User: The target is a bacterial plasmid stabilization protein, and the binder is a nanobody of 125 residues.

Target sequence: MRMIELLDAAEEDLARGAAFYASQSPGLGEYFLDALFSDIDSLLLYAGVHEEHHGFHRLLSRRFPFAIYYRADDEIIRVYAILDCRQAPGPLATRLSIPDE

Starting design: QVQLQESGGGLVQAGGSLRLSCTTSGFIFRYHIYSWFRQAPGEEREFVGEISKDGSSTRYADSVKGRFTISRDNAKNTFYLQMNSLKTEDTAVYYCAREKGLGVYSSDPEDYGPWGQGTQVTVSS

Computed backbone of the complex, before any changes:
Amino acid sequence: MRMIELLDAAEEDLARGAAFYASQSPGLGEYFLDALFSDIDSLLLYAGVHEEHHGFHRLLSRRFPFAIYYRADDEIIRVYAILDCRQAPGPLATRLSIPDE
Amino acid sequence: QVQLQESGGGLVQAGGSLRLSCTTSGFIFRYHIYSWFRQAPGEEREFVGEISKDGSSTRYADSVKGRFTISRDNAKNTFYLQMNSLKTEDTAVYYCAREKGLGVYSSDPEDYGPWGQGTQVTVSS
Repeated sequence: MRMIELLDAAEEDLARGAAFYASQSPGLGEYFLDALFSDIDSLLLYAGVHEEHHGFHRLLSRRFPFAIYYRADDEIIRVYAILDCRQAPGPLATRLSIPDE
Repeated sequence: QVQLQESGGGLVQAGGSLRLSCTTSGFIFRYHIYSWFRQAPGEEREFVGEISKDGSSTRYADSVKGRFTISRDNAKNTFYLQMNSLKTEDTAVYYCAREKGLGVYSSDPEDYGPWGQGTQVTVSS
């Protein structure tokens, strides 16, 4: 019943990740996106159960070292960032400091 | 930043055919639902049709059923509107749009964004 919305910055995160993996091997960018969109779709069932970090829930991807940061209410699930877990934590603080739309 | 660009509009005689294209950039095209809308002068944007993510199903407004066909080519990040048996009432600016939600089918323009700039289709009698 709830809708999932990817904010612009999260879409850019996905594009950046896909481009990186596409440069590593043919087809890997598509495999990355398939995996990440499957993780995002799981939020239709599991939104709200994941551990919170800085006021956002964090869903860890099953197949890639990425974390999906989201907020949810009764009507909408908003994905704010999709970040590589191996990167330095500075971008996380910058990306998640925005409290309202 | 996702950008949508329509092309293929023009002037065509009633009974004729025209094919519109909508292109986007980036890797995420195949994970979204795209639709065609149109707007005649002084009217609201009207749903024309949409295509599923994998192209396996389509849905059309009653006014265009049997005459218009939507398809998509995920390798080219492009989807198409084939318009046959055109009528003067098909005259409008045609827009492509991406649905905001993931996997939600809607005819409501408020559920769409980003939008293309539009391409004029003019059907003369």

How does this design sit on the target?

Advisor: All structures and binding effects here are predictions; none are measurements. Numbering runs sequentially along each chain, without an antibody scheme.

The binder's CDR1 loop lies across the target's helices. Its F27 rests on target A18, A19 and L33, and its I28 on target E11, L33 and F37, while its R30 and Y31 both engage target D34. In CDR3, binder R98 forms a salt bridge with target E11, and binder L102 lies along the target strand carrying I4 and L6.

User: Might the binder's Y31→V variant be expected to bind the target more poorly?

Advisor: Yes, poorer binding is expected. The tyrosine packs against target L33, D34 and F37 and hydrogen-bonds to both the side chain and backbone of D34. Valine lacks its ring and hydroxyl, a plausible cause, though the variant has no reliable modelled placement. The starting design remains the incumbent, the best so far, on which each step builds.

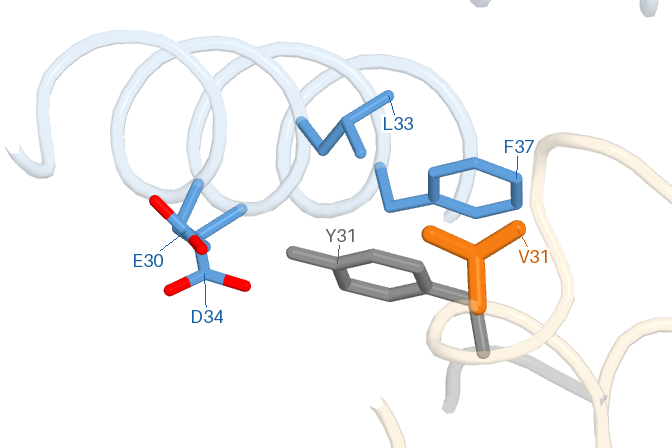
Y31→V is shown with the old side chain gray, the new one orange and target E30, L33, D34 and F37 blue. Dashes in these pictures mark polar contacts in a single prediction; the text goes by what most predictions agree on, which may be fewer bonds.

User: Is the R30→N variant predicted to bind worse than the incumbent?

Advisor: No, it is predicted to be about equivalent. Arginine leans on target E30 and forms a salt bridge with target D34, whereas asparagine holds no lasting contact. That bridge therefore seems dispensable, but with no gain, R30 stays.

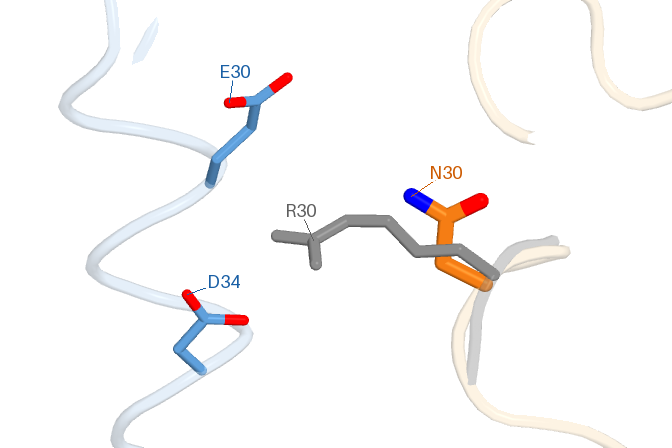
R30→N is shown beside target E30 and D34.

User: Is R30→E likely to harm binding?

Advisor: Yes, it is predicted to be harmful, so R30 stays. The variant cannot be placed with confidence. Since asparagine gives up the salt bridge at no evident cost, the probable trouble is the negative charge brought near the target's acidic E30 and D34.

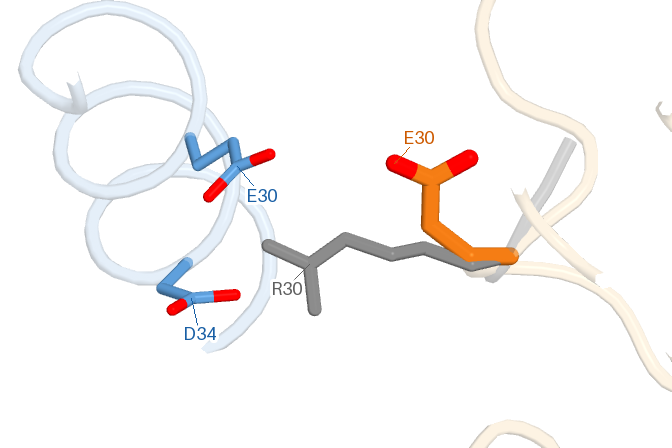
Binder R30→E is shown with the target's E30 and D34.

User: Might H32→N be expected to weaken binding?

Advisor: Yes, weaker binding is expected, and H32 is retained. This CDR1 histidine only grazes target E11 and F37, and the asparagine variant has no dependable pose. Such faint contacts do not explain the loss.

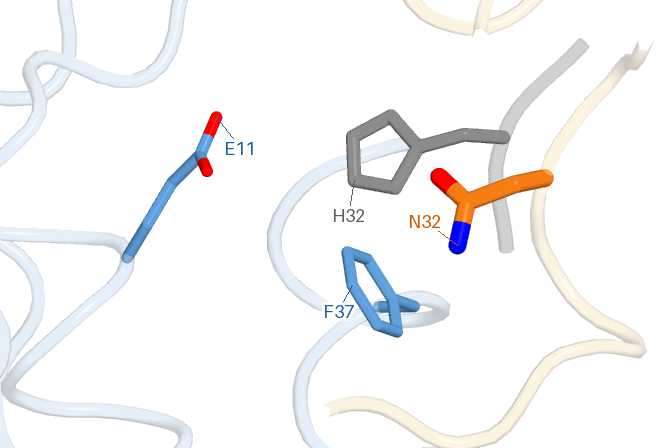
H32→N is shown near target E11 and F37.

User: Is the F27→W variant modelled as a worse binder than the incumbent?

Advisor: No, it is modelled as far better. Tryptophan keeps phenylalanine's contacts with target A18, A19 and L33 and extends to A15, A22 and G29. Alanines and glycine leave a helical surface low and open, which probably lets the broader ring lie close and bury more area. W27 is carried forward in the new incumbent.

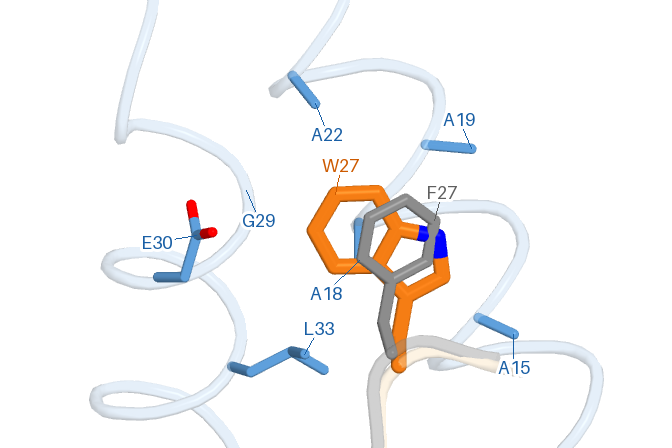
F27→W is shown against target A15, A18, A19, A22, G29, E30 and L33.

User: Is K100→R likely to be harmful?

Advisor: No, it is predicted to help binding, and R100 joins the incumbent. At this CDR3 position, lysine and arginine both merely brush target I4 and E5, so the contacts leave the gain unexplained.

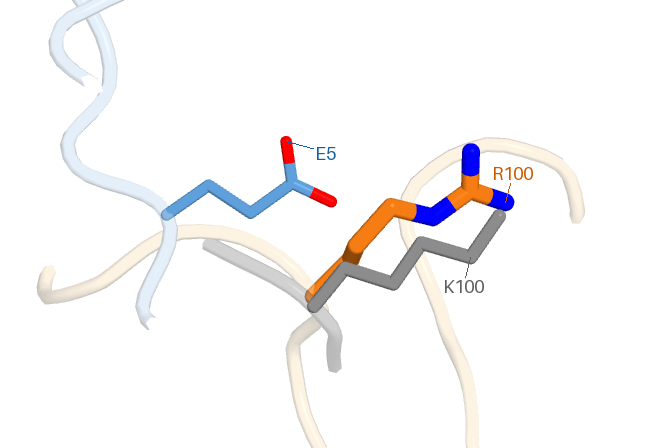
K100→R is shown next to target E5.

User: Might the L102→F variant bind more poorly?

Advisor: Yes, poorer binding is expected, so L102 stays. Both residues make a backbone-to-backbone hydrogen bond with target I4 and sit against target I4, L6 and F37. The unchanged partners offer no explanation, although a rigid ring may fit between strand and helix less comfortably than leucine.

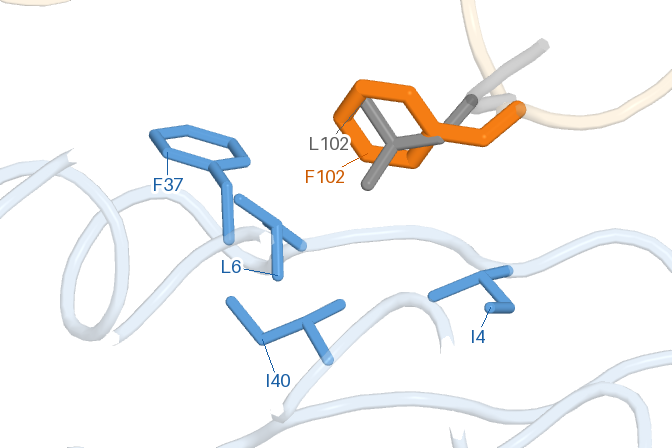
L102→F is shown among target I4, L6, F37 and I40.

User: Is the I28→F variant predicted to bind worse than the incumbent?

Advisor: No, its predicted binding is about the same. In the incumbent, isoleucine touches target E11 and F37, and phenylalanine adds target L14, A15 and L33. There appears to be room for a ring, but touching more residues brings no clear benefit, and I28 remains.

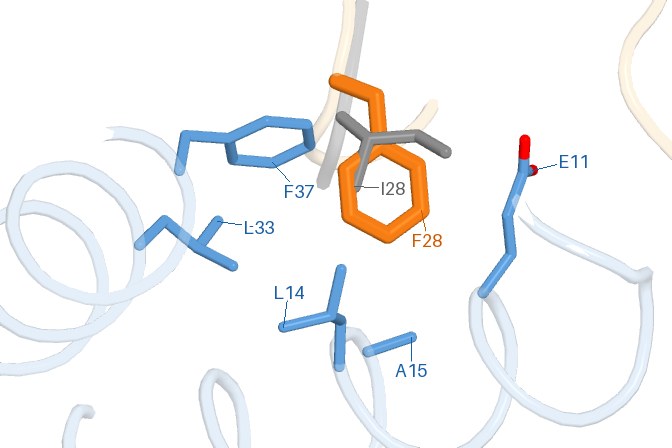
I28→F is shown with target E11, L14, A15, L33 and F37.

User: Is the replacement R98→M likely to hurt binding?

Advisor: Yes, the predicted harm is large. Arginine pairs with target E11, while the methionine variant finds no trustworthy position on the target. Methionine offers a long chain without charge, suggesting that the salt bridge is what matters. R98 is kept.

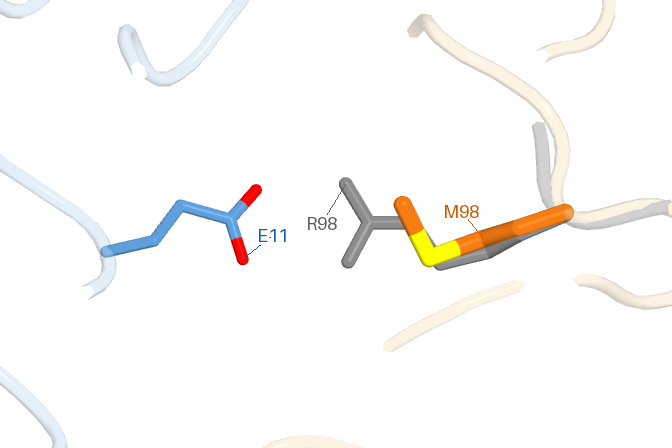
R98→M is shown opposite target E11.

User: Might K53→R, in CDR2, be expected to give poorer binding?

Advisor: Yes, binding is expected to be poorer, and K53 stays. Lysine has no persistent target contact, whereas arginine reaches target D41 to form a salt bridge. That does not account for the loss, but it shows that a new charge pair is no guarantee of improvement.

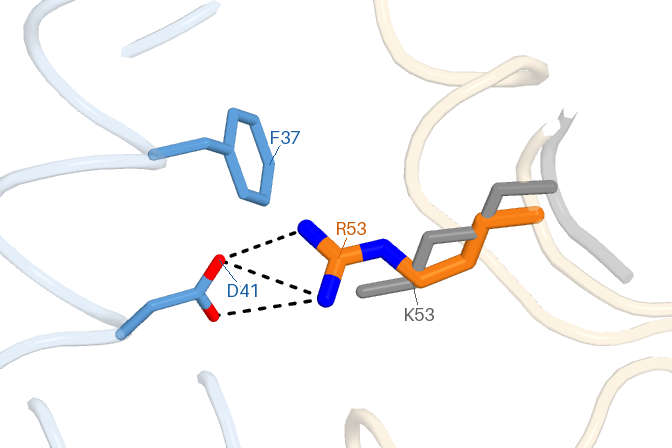
K53→R is shown near target F37 and D41.

User: Is the G101→Y variant computed to bind worse than the incumbent?

Advisor: No, it is computed to bind better. The CDR3 glycine only skims target M3 and I4, while tyrosine settles against M3, E5 and I76 on the target's strands. Neighbouring binder R100 also gains a salt bridge with target E5. The ring probably covers surface that glycine leaves bare, and may help position the loop. Y101 is carried forward with W27 and R100.

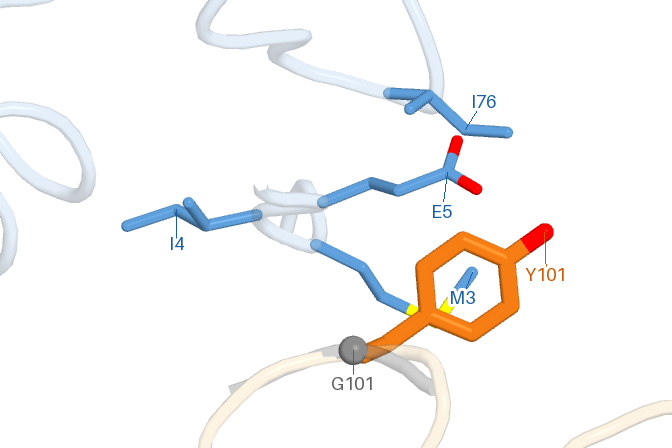
G101→Y is shown against target M3, I4, E5 and I76.

User: Is Y31→T likely to harm binding?

Advisor: Yes, it is predicted to be very harmful, so Y31 stays. Threonine touches only target F37, giving up the packing against target L33 and D34 and the hydrogen bonds to D34. Nearby, binder W27 gains target E30, binder H32 settles on target F37, and binder I28 trades target E11 for L33. These shifts apparently cannot make up for the tyrosine.

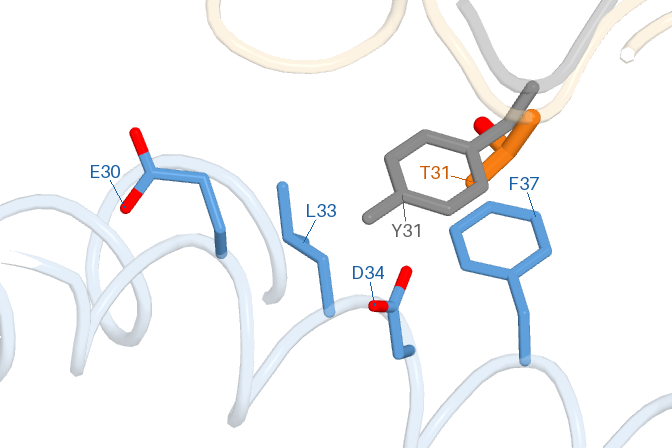
Y31→T is shown with target E30, L33, D34 and F37.

User: Might the Y31→R variant be expected to bind more poorly?

Advisor: Yes, weaker binding is expected. Arginine still lies against target L33, D34 and F37. In place of tyrosine's hydrogen bonds, it forms salt bridges with target E30 and D34 and a hydrogen bond to the E30 backbone. Target E30 also gains packing from binder W27 and a salt bridge from binder R30. Even so, the site seems to prefer a flat ring and hydroxyl to a complementary charge, and Y31 is retained.

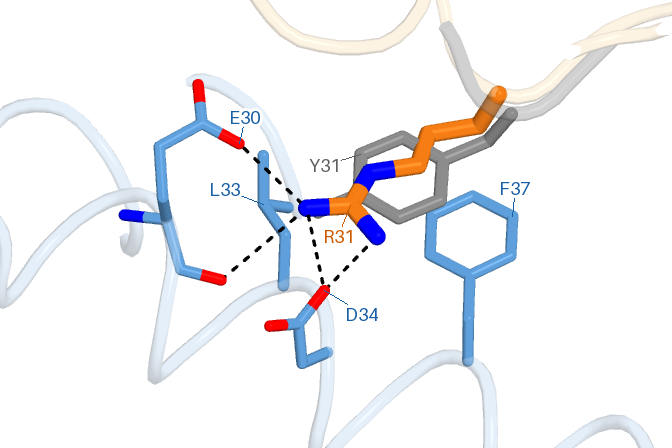
Y31→R is shown beside target E30, L33, D34 and F37.

User: Is the I28→M variant predicted to be a worse binder than the incumbent?

Advisor: No, it is predicted to be roughly equivalent, and I28 stays. Methionine keeps target E11 and F37 and adds L14, A15 and L33. Binder W27 picks up target E30, while binder Y31 loses its hydrogen bond to the backbone of target D34. As with phenylalanine, the longer reach yields no net gain.

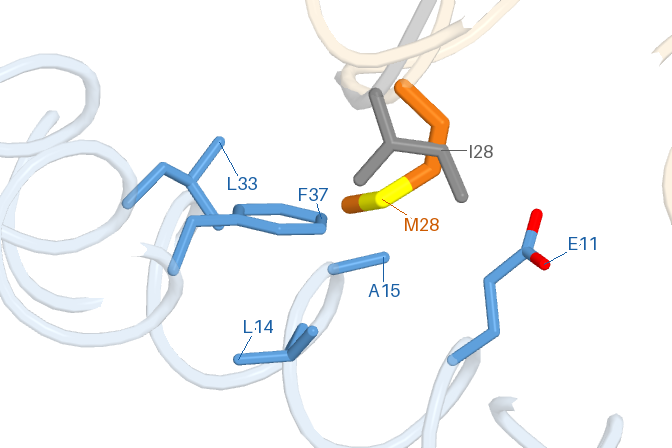
I28→M is shown among target E11, L14, A15, L33 and F37.

User: Is Y31→E likely to be detrimental?

Advisor: Yes, predicted binding is far worse. Glutamate keeps the contact with target F37 but loses tyrosine's other packing and its hydrogen bonds, and puts a negative charge close to target D34. Repulsion probably compounds those losses, despite a new contact between binder W27 and target E30. The incumbent stands.

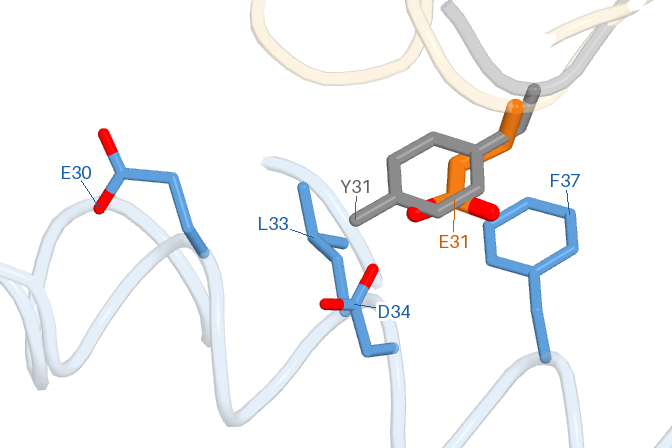
Y31→E is shown near target E30, L33, D34 and F37.

User: Might R30→K be expected to weaken binding?

Advisor: No; similar binding is expected. Arginine's salt bridge with target D34 gives way to one between lysine and target E30. Together with the asparagine and glutamate steps, this suggests a tolerant position that mainly disfavors negative charge. R30 remains.

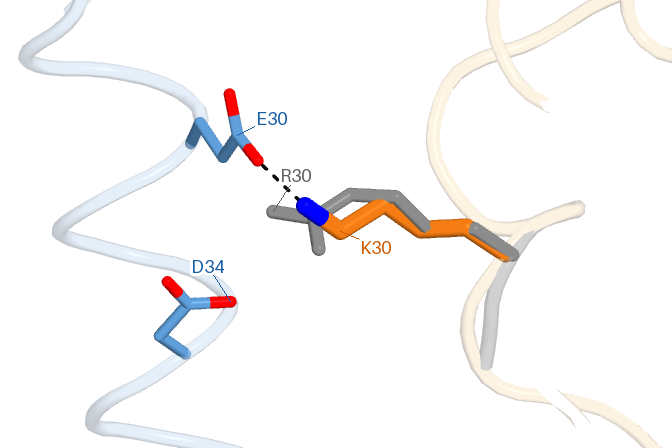
R30→K is shown with target E30 and D34.

User: Is the R98→N variant modelled as binding worse than the incumbent?

Advisor: Yes, it is modelled as far worse. The short, neutral asparagine loses the salt bridge with target E11 and makes no stable contact of its own. Binder H32 now hydrogen-bonds to E11 and binder W27 touches target E30, without making up the loss. Like methionine, this points to the importance of the charge pair, and R98 stays.

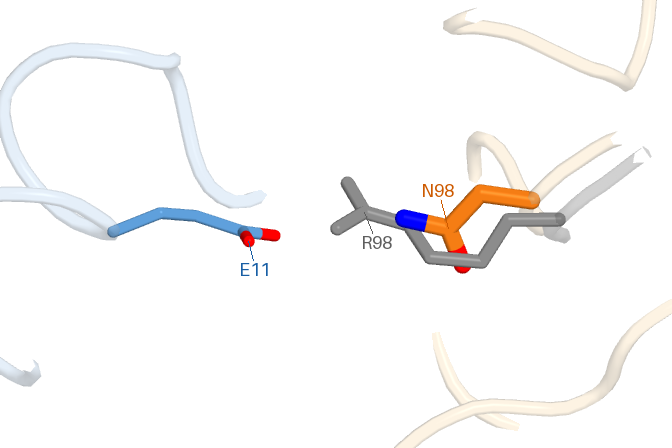
R98→N is shown opposite target E11.

User: Is I28→V likely to harm binding?

Advisor: No, it is predicted to be neutral. Valine is one carbon smaller yet meets the same target residues, E11 and F37, so that carbon appears to contribute little. The incumbent keeps I28.

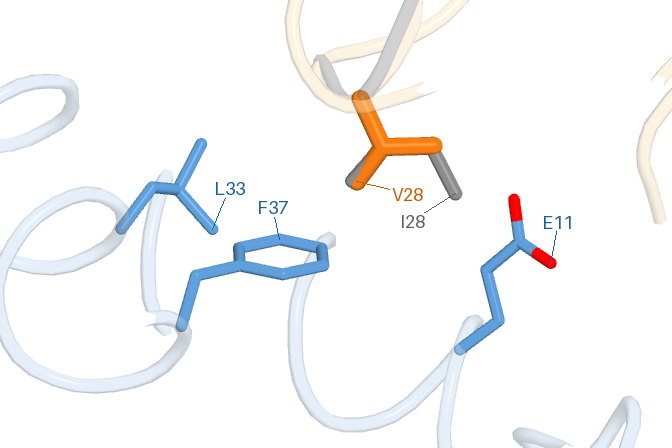
I28→V is shown beside target E11, L33 and F37.

User: Might the R100→M variant be expected to bind more poorly?

Advisor: No; binding is expected to be similar, and R100 stays. Arginine forms a salt bridge with target E5, whereas methionine makes only glancing contact with target I4 and E5. The bridge seems to add little, and arginine's earlier advantage over lysine likewise suggests that positive charge is not the deciding feature here.

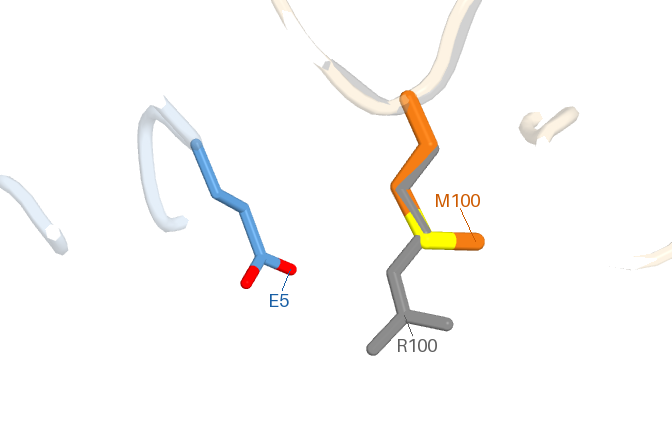
R100→M is shown next to target E5.

User: Which design ranks best overall?

Advisor: The incumbent, carrying F27→W, K100→R and G101→Y. It is predicted to bind far better than the starting design, and its interface is modelled with confidence.

Final design: QVQLQESGGGLVQAGGSLRLSCTTSGWIFRYHIYSWFRQAPGEEREFVGEISKDGSSTRYADSVKGRFTISRDNAKNTFYLQMNSLKTEDTAVYYCARERYLGVYSSDPEDYGPWGQGTQVTVSS

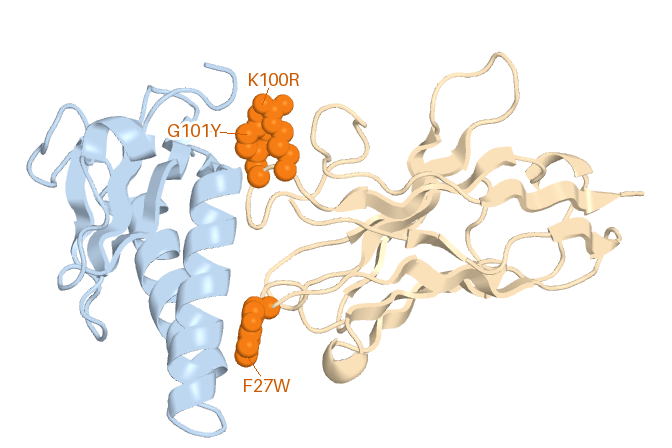
The whole final complex is shown with the target pale blue, the binder pale orange and the side chains from F27→W, K100→R and G101→Y as orange spheres.

User: What does this target want from a binder?

Advisor: On the target's helices, the predictions favor a broad aromatic, tryptophan, at binder position 27 over the alanine-rich patch. They favor tyrosine at 31, packing against target L33 and F37 while hydrogen-bonding to D34, and arginine at 98, paired with target E11. On the target's strands, they favor tyrosine at binder position 101 over target M3, E5 and I76, and leucine at 102, with its backbone bonded to target I4.

Other binder positions are more forgiving. Position 28 accepts hydrophobic side chains from valine to phenylalanine, and 30 accepts arginine, lysine or asparagine. At 100, arginine ranks above lysine, and methionine does about as well as arginine.

The predictions disfavor acidic residues at binder positions 30 and 31, which face the target's own acids, as well as valine, threonine or arginine at 31 and loss of the charge at 98. They also count against asparagine at 32, arginine at 53 and phenylalanine at 102. Overall, they favor well-fitted packing and the salt bridge to target E11 over simply adding contacts or charge pairs.